# Mutating a minibinder against a YARHG domain-containing protein

The target is a YARHG domain-containing protein from Methylobacterium.

Target sequence: MAAAASIVLAGTLPALAQSCDELWYQRNLIYKEAGYCFKTANAIRSFGNAGCRFDNQADVPLSARDRAEVDSIRSMERSMRCAP

Starting minibinder: DEEIFYQIAVETITLSDGSTFEFEVFKSENGNLIVVFIDEPPNLAAMFELIDKIMERYGEGEVVSVEETPFGVYLVEVKTDDGRTILMSFRLQ

Backbone model:
Amino acid sequence: MAAAASIVLAGTLPALAQSCDELWYQRNLIYKEAGYCFKTANAIRSFGNAGCRFDNQADVPLSARDRAEVDSIRSMERSMRCAP
Amino acid sequence: DEEIFYQIAVETITLSDGSTFEFEVFKSENGNLIVVFIDEPPNLAAMFELIDKIMERYGEGEVVSVEETPFGVYLVEVKTDDGRTILMSFRLQ
Repeated sequence: MAAAASIVLAGTLPALAQSCDELWYQRNLIYKEAGYCFKTANAIRSFGNAGCRFDNQADVPLSARDRAEVDSIRSMERSMRCAP
Repeated sequence: DEEIFYQIAVETITLSDGSTFEFEVFKSENGNLIVVFIDEPPNLAAMFELIDKIMERYGEGEVVSVEETPFGVYLVEVKTDDGRTILMSFRLQ
């Protein structure tokens, strides 16, 4: 019964164990690091706006790599039926 | 429908030991506040002293919850005596 918990540490853990909260956090961390100024309580509380530069998400200058990562995370959020 | 917060200030608080902590203040149209500490308190005792000073400055009330997220953020909710909510967040050193 309790013994099955140790298998969760296998190399497949990140792909199968990620939660909606983890995906939301990782996506918004990309925006935080790119200078987005958050507007909602959950994002403000998690990241703050110190040093932010862009009030509109569409204006945030994401690199090609960051854009691809955001798209990948959003795809995973959809497949897990995370809240929008 | 989701409540929107606007930054209204960046301020500091000085604790009894002389250490200073910078924080952002956000306010919504409903008068609710979010306070995000930029400077990280070194321990829970310092964090609770900061909570007390925030209430002294922005509204006395009751701490209704303190929780730590998996991402290392302490989330604190205060319900003020006059019916507002103050949300605070901290990361510890």

Every structure and binding outcome described here was computed rather than measured in an experiment.

## Round 1: E2F

In this model, E2F appeared to leave the binder far worse at binding the target. The binder's Glu2, in a loop at the start of the chain, had rested against the target's Thr40. With phenylalanine there, the complex could not be placed reliably, so the new ring's contacts were unknown. The starting sequence remained the best design so far.

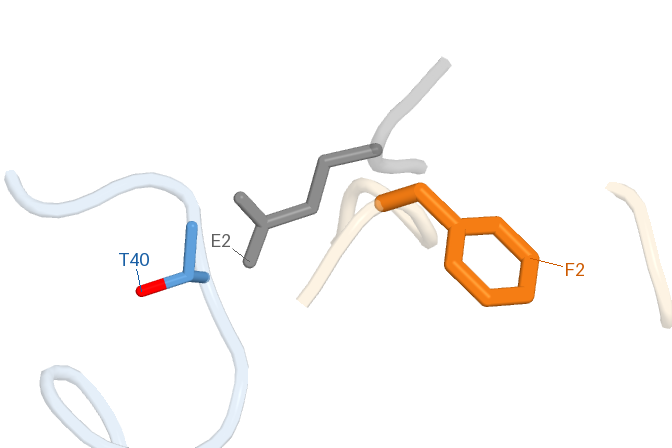
E2F near the target's Thr40, with the old side chain in gray, the new one in orange and target residues in blue. Here and below, any dashes link polar atoms that lie close in one sampled model; the text counts only contacts that most of the models share.

## Round 2: F71M

With F71M, predicted binding went down. The binder's loop residue Phe71 lay against the target's Glu22 and Tyr25, and methionine reached the same residues. A flat, rigid ring may suit the surface around Tyr25 better than a flexible chain does. Phe71 stayed.

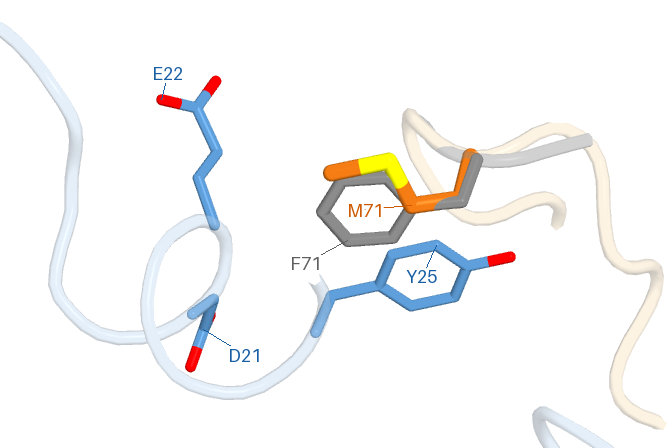
F71M beside the target's Asp21, Glu22 and Tyr25.

## Round 3: R91I

Introducing R91I into the binder sharply lowered its predicted affinity. From a loop near the chain's end, Arg91 had hydrogen-bonded to the target's Tyr25 and to the backbone of Ser46. Isoleucine, whose side chain cannot donate hydrogen bonds, made no lasting contact, and the binder's Ile38 also lost touch with the target's Ala50. Arginine's reach and polar tip probably both mattered, and it was retained.

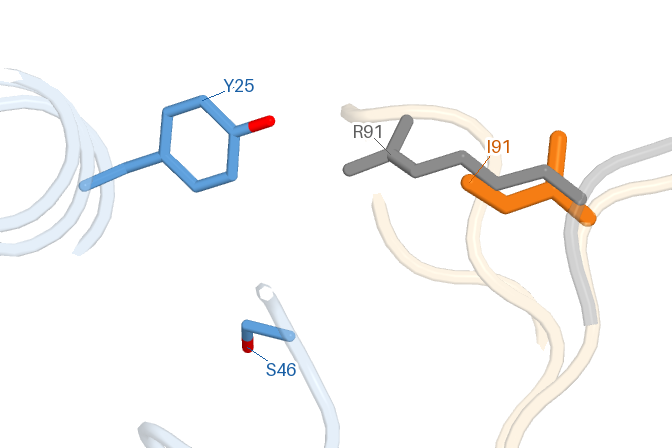
R91I with the target's Tyr25 and Ser46.

## Round 4: E24L

E24L appeared to leave the modelled binder much worse at binding. Glu24, on the binder's second strand, had nestled against the target's Asn49 and Ala50 and hydrogen-bonded to their backbone. A carboxylate is a good acceptor for exposed backbone NH groups, which leucine's side chain cannot satisfy. That may be why no dependable arrangement of the complex emerged. The mutation was dropped.

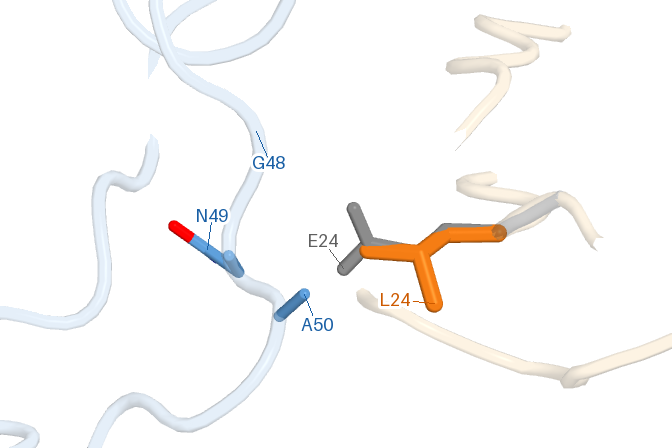
E24L laid onto the earlier design's pose, near the target's Gly48, Asn49 and Ala50.

## Round 5: E24I

For E24I, computed binding fell steeply. Like leucine, isoleucine offered only hydrocarbon where the binder's Glu24 had bonded to the backbone of the target's Asn49 and Ala50, and the binding geometry was again uncertain. Changing the branching did not help, which suggested that the problem was chemistry rather than shape. Glu24 was kept.

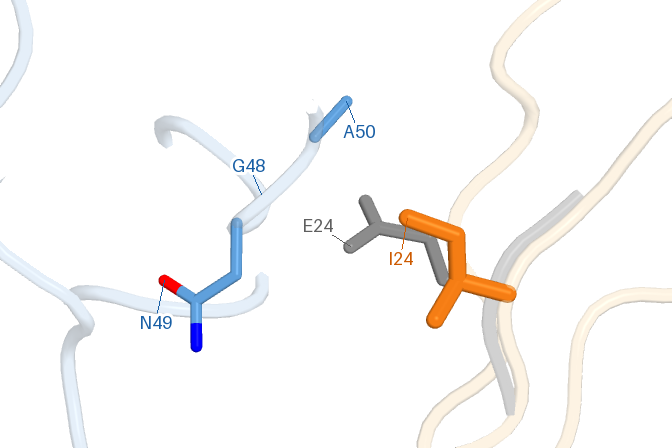
E24I superimposed on the earlier design's pose, with the target's Gly48, Asn49 and Ala50.

## Round 6: L75F

Introducing L75F raised the binder's predicted affinity for the target. Leu75, on the fifth strand, had touched the target's Arg45 in a helix. Phenylalanine kept that contact and extended to Ser46. An aromatic face can lie along arginine's long side chain or its flat, charged tip, so the ring plausibly covered Arg45 better. This variant became the best design so far.

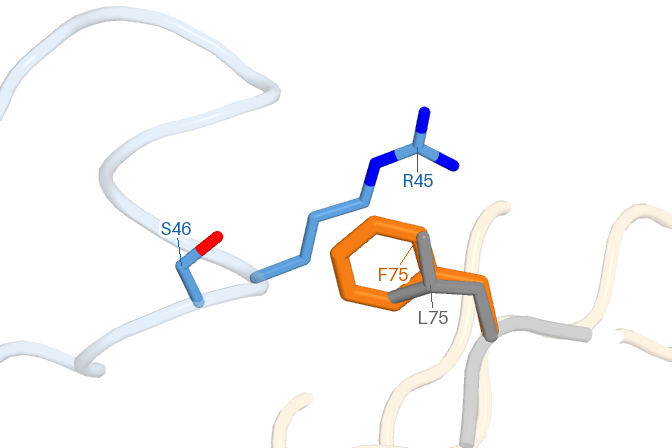
L75F against the target's Arg45 and Ser46.

## Round 7: R91S

In the model, R91S left the binder far worse at binding the target. In the best design so far, Arg91 hydrogen-bonded to the backbone of the target's Ser46, whereas serine held no stable contact. Serine is polar but was presumably too short to span the gap. Read with R91I, this suggested a need for a long hydrogen-bond donor, and Arg91 stayed.

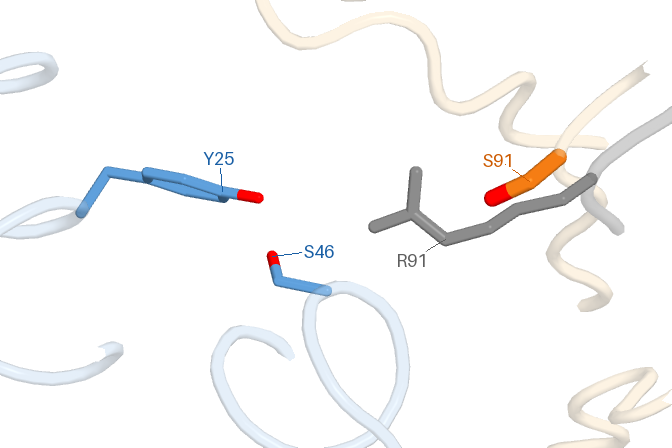
R91S with the target's Tyr25 and Ser46.

## Round 8: E24H

With E24H, predicted binding dropped a long way. The complex once more had no trustworthy arrangement without the binder's Glu24 gripping the backbone of the target's Asn49 and Ala50. Histidine can form hydrogen bonds, so polarity alone did not seem sufficient; the loop probably favored a carboxylate's charge and geometry. The mutation was discarded.

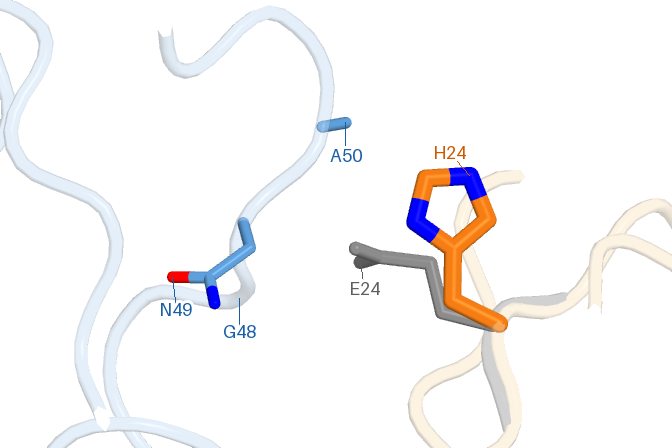
E24H overlaid on the earlier design's pose, beside the target's Gly48, Asn49 and Ala50.

## Round 9: E3F

Introducing E3F greatly lowered the binder's computed affinity. The loop residue Glu3 had only grazed the target's Lys39 and Thr40, and phenylalanine merely grazed Lys39.

The larger changes lay elsewhere. The binder's Phe5 lost its backbone-to-backbone hydrogen bond with Lys39, while its Phe75 and Arg91 lost their contact and hydrogen bond, respectively, with the target's Ser46. Although the binder's Ile34 gained contact with the target's Arg45, the pattern suggested a less favorable seating overall. Glu3 was retained.

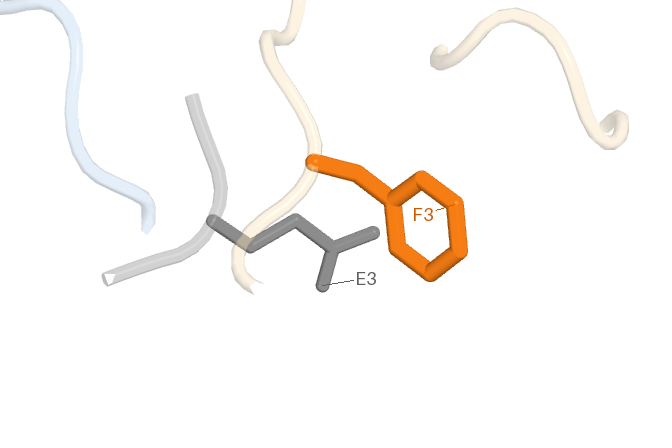
E3F, with no target residue close enough to be drawn.

## Round 10: P70Q

In this model, P70Q appeared to make the binder better at binding the target. Pro70, in a binder loop, had no persistent contact, while glutamine brushed the target's Ser19, Asp21 and Glu22. Meanwhile, the binder's Phe5 lost contact with the target's Ala41, and its Phe75 with Ser46.

These contacts did not clearly explain the gain. Glutamine may have suited the polar patch, or removing proline may have relaxed the loop carrying Phe71. The best design so far now held both L75F and P70Q.

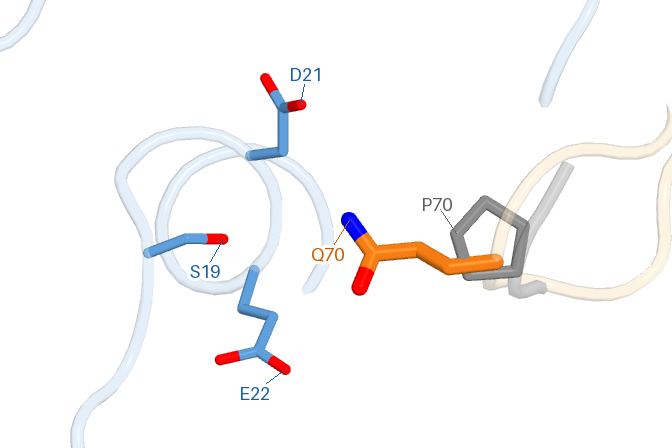
P70Q near the target's Ser19, Asp21 and Glu22.

## Round 11: F26Y

For F26Y, modelled binding went down. Phe26, on the binder's second strand, sat against the target's Ile44 and Asn49. Tyrosine preserved those contacts and added a hydrogen bond to the Asn49 backbone, but the binder's Glu24 no longer lay snugly against Asn49. The hydroxyl may have crowded that neighbor, a reminder that an extra hydrogen bond need not be a net gain. Phe26 stayed.

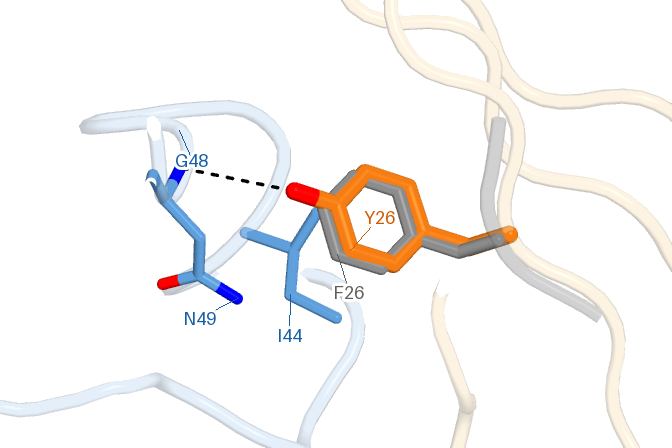
F26Y with the target's Ile44, Gly48 and Asn49.

## Round 12: F75L

Putting F75L into the binder markedly lowered its predicted affinity. This reversed round 6 while keeping Gln70. Both side chains touched the target's Arg45, and with leucine the binder's Phe5 regained contact with the target's Ala41. Since Phe75 was favored even when it no longer touched Ser46, its advantage probably lay in how it covered Arg45. Phe75 was kept.

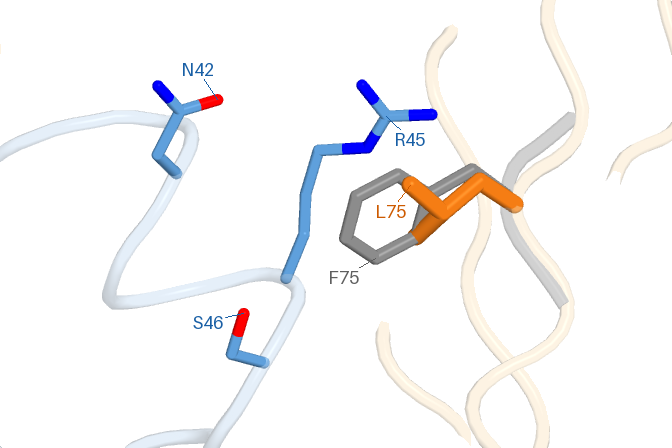
F75L beside the target's Asn42, Arg45 and Ser46.

## Round 13: V36H

V36H appeared to leave the modelled binder no better or worse at binding. Val36, on the third strand, made a nonpolar contact with the target's Ile44. Histidine instead hydrogen-bonded to the backbone of Ile44 and Arg45 and leaned on Gly48. The new bonds may have just offset the lost contact and the cost of taking a polar group out of water. The mutation was not carried forward.

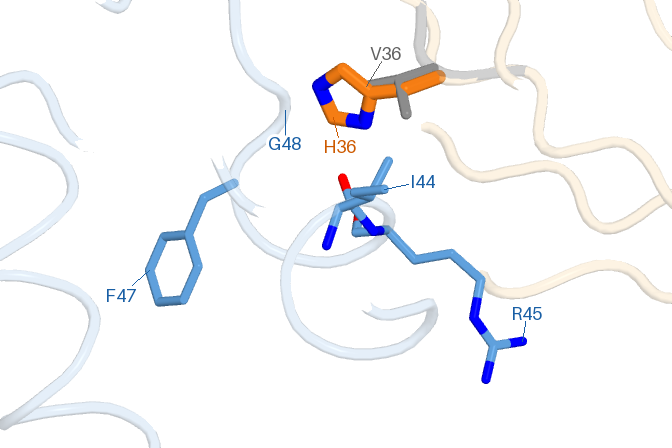
V36H among the target's Ile44, Arg45, Phe47 and Gly48.

## Round 14: V36Q

With V36Q, predicted binding went down sharply. Glutamine kept Val36's contact with the target's Ile44 and also reached Gly48, but formed no hydrogen bond to the target. Unlike histidine, it seemed to bring a polar group into the interface without a partner to repay the loss of water. Val36 remained.

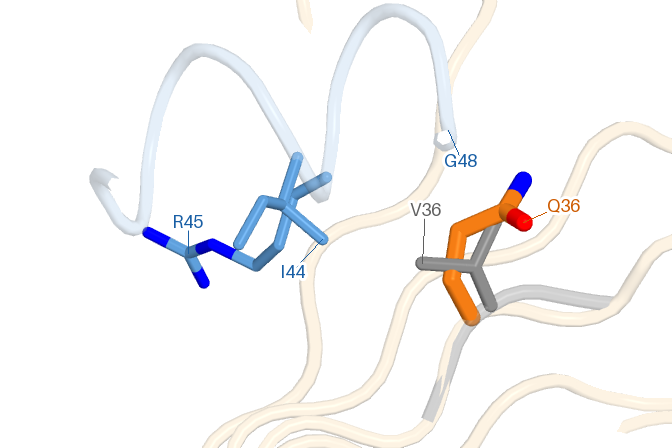
V36Q near the target's Ile44, Arg45 and Gly48.

## Round 15: L87I

Introducing L87I lowered the binder's computed affinity. On the sixth strand, either side chain lay against the target's Arg45. Contacts even appeared elsewhere, with the binder's Phe5, Ile34 and Val36 meeting the target's Ala41, Arg45 and Gly48, respectively. The contacts therefore did not explain the decline, though isoleucine's branch near the backbone may have fitted less well. Leu87 was retained.

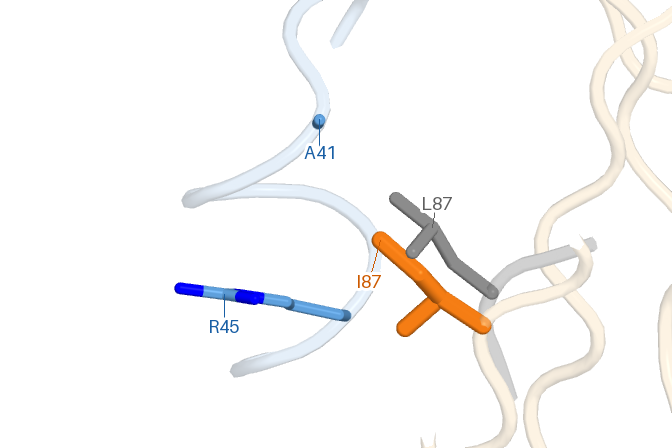
L87I with the target's Ala41 and Arg45.

## Round 16: E3N

In this model, E3N seemed to leave the binder worse at binding the target. Asparagine skimmed the target's Lys39 and Thr40, as Glu3 had, and also Ala41. The binder's Phe5 regained contact with Ala41, but its Glu2 slipped off Thr40. Both replacements at position 3 removed a negative charge near Lys39 and disturbed neighboring contacts, and either effect might have contributed. Glu3 stayed.

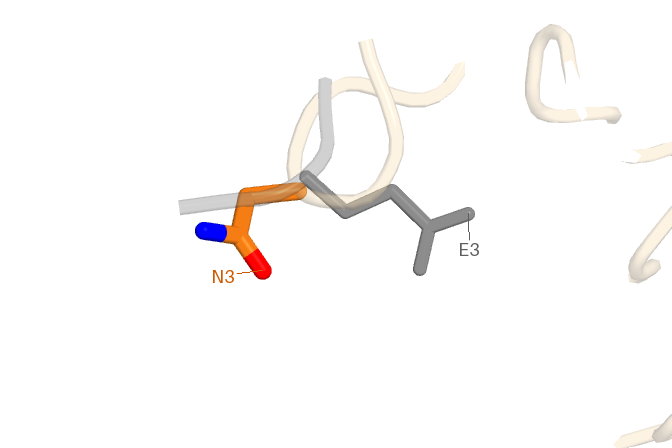
E3N, with no target residue near enough to appear.

## Round 17: I4W

For I4W, predicted binding stayed about level. The binder's loop residue Ile4 rested on the target's Lys39, and tryptophan did the same without finding new partners. The position apparently had room for a large ring but offered little reward for it. The best design so far kept Ile4.

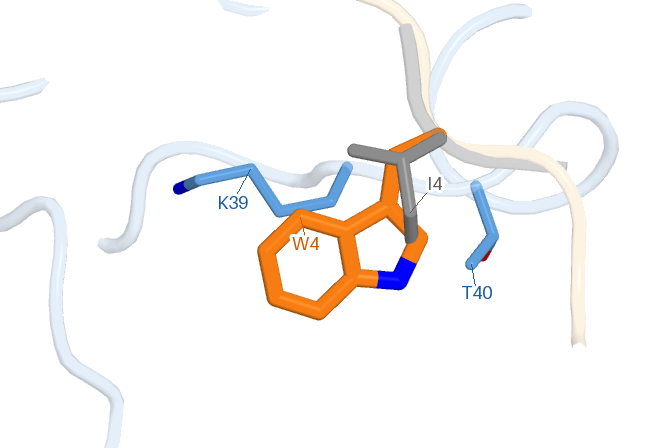
I4W beside the target's Lys39 and Thr40.

## Round 18: F26M

Introducing F26M cut the binder's predicted affinity substantially. Phe26 had spanned the target's Ile44 and Asn49, but methionine touched only Ile44. The binder's Glu24 and Val36 picked up the target's Gly48, and its Phe75 regained Ser46, while its Leu87 lost Arg45. Together with F26Y, this suggested that the site favored a broad ring with no added hydroxyl. The mutation was dropped.

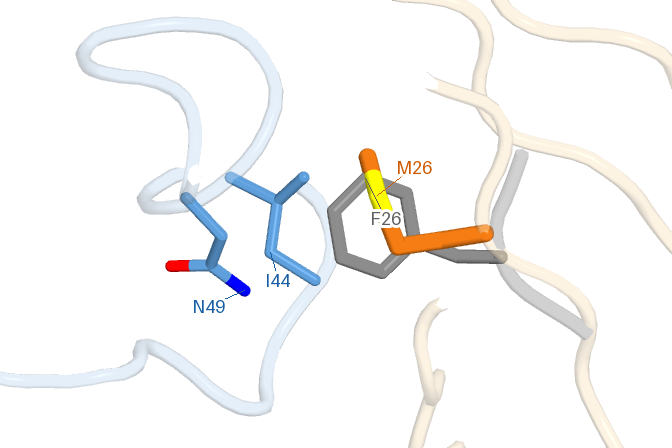
F26M with the target's Ile44 and Asn49.

## The final design

The best design overall carried L75F and P70Q. It was predicted to bind far better than the starting design, and its interface was modelled with confidence.

Final sequence: DEEIFYQIAVETITLSDGSTFEFEVFKSENGNLIVVFIDEPPNLAAMFELIDKIMERYGEGEVVSVEETQFGVYFVEVKTDDGRTILMSFRLQ

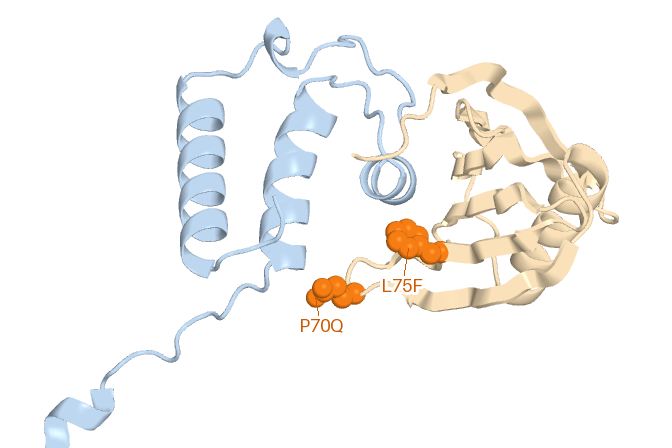
The whole final complex, with the target in pale blue, the binder in pale orange and the side chains that differ from the start as orange spheres.

## What this target wants from a binder

The predictions favored long, charged side chains bonded to the target's backbone: the binder's Glu24 at Asn49 and Ala50, and its Arg91 at Ser46, with a further bond to Tyr25. Every replacement tried at either position was heavily penalized.

They also favored phenylalanine at binder position 26 against the target's Ile44 and Asn49, at 71 against Asp21, Glu22 and Tyr25, and at 75 against Arg45. Leucine suited binder position 87 better than isoleucine, and glutamine suited 70 better than proline. Position 36 accepted nonpolar valine or hydrogen-bonded histidine, and position 4 accepted isoleucine or tryptophan. The binder's Phe5, Ile34, Ile38 and Ser89 also met the target, but were never varied.

The predictions argued against replacing the glutamates at binder positions 2 and 3, trading interface rings for aliphatic or flexible chains, adding a hydroxyl at 26, or leaving a polar group unpartnered at 36. Extra contacts alone were a poor guide to predicted binding, which seemed to depend more on suitable chemistry and on leaving neighboring interactions intact.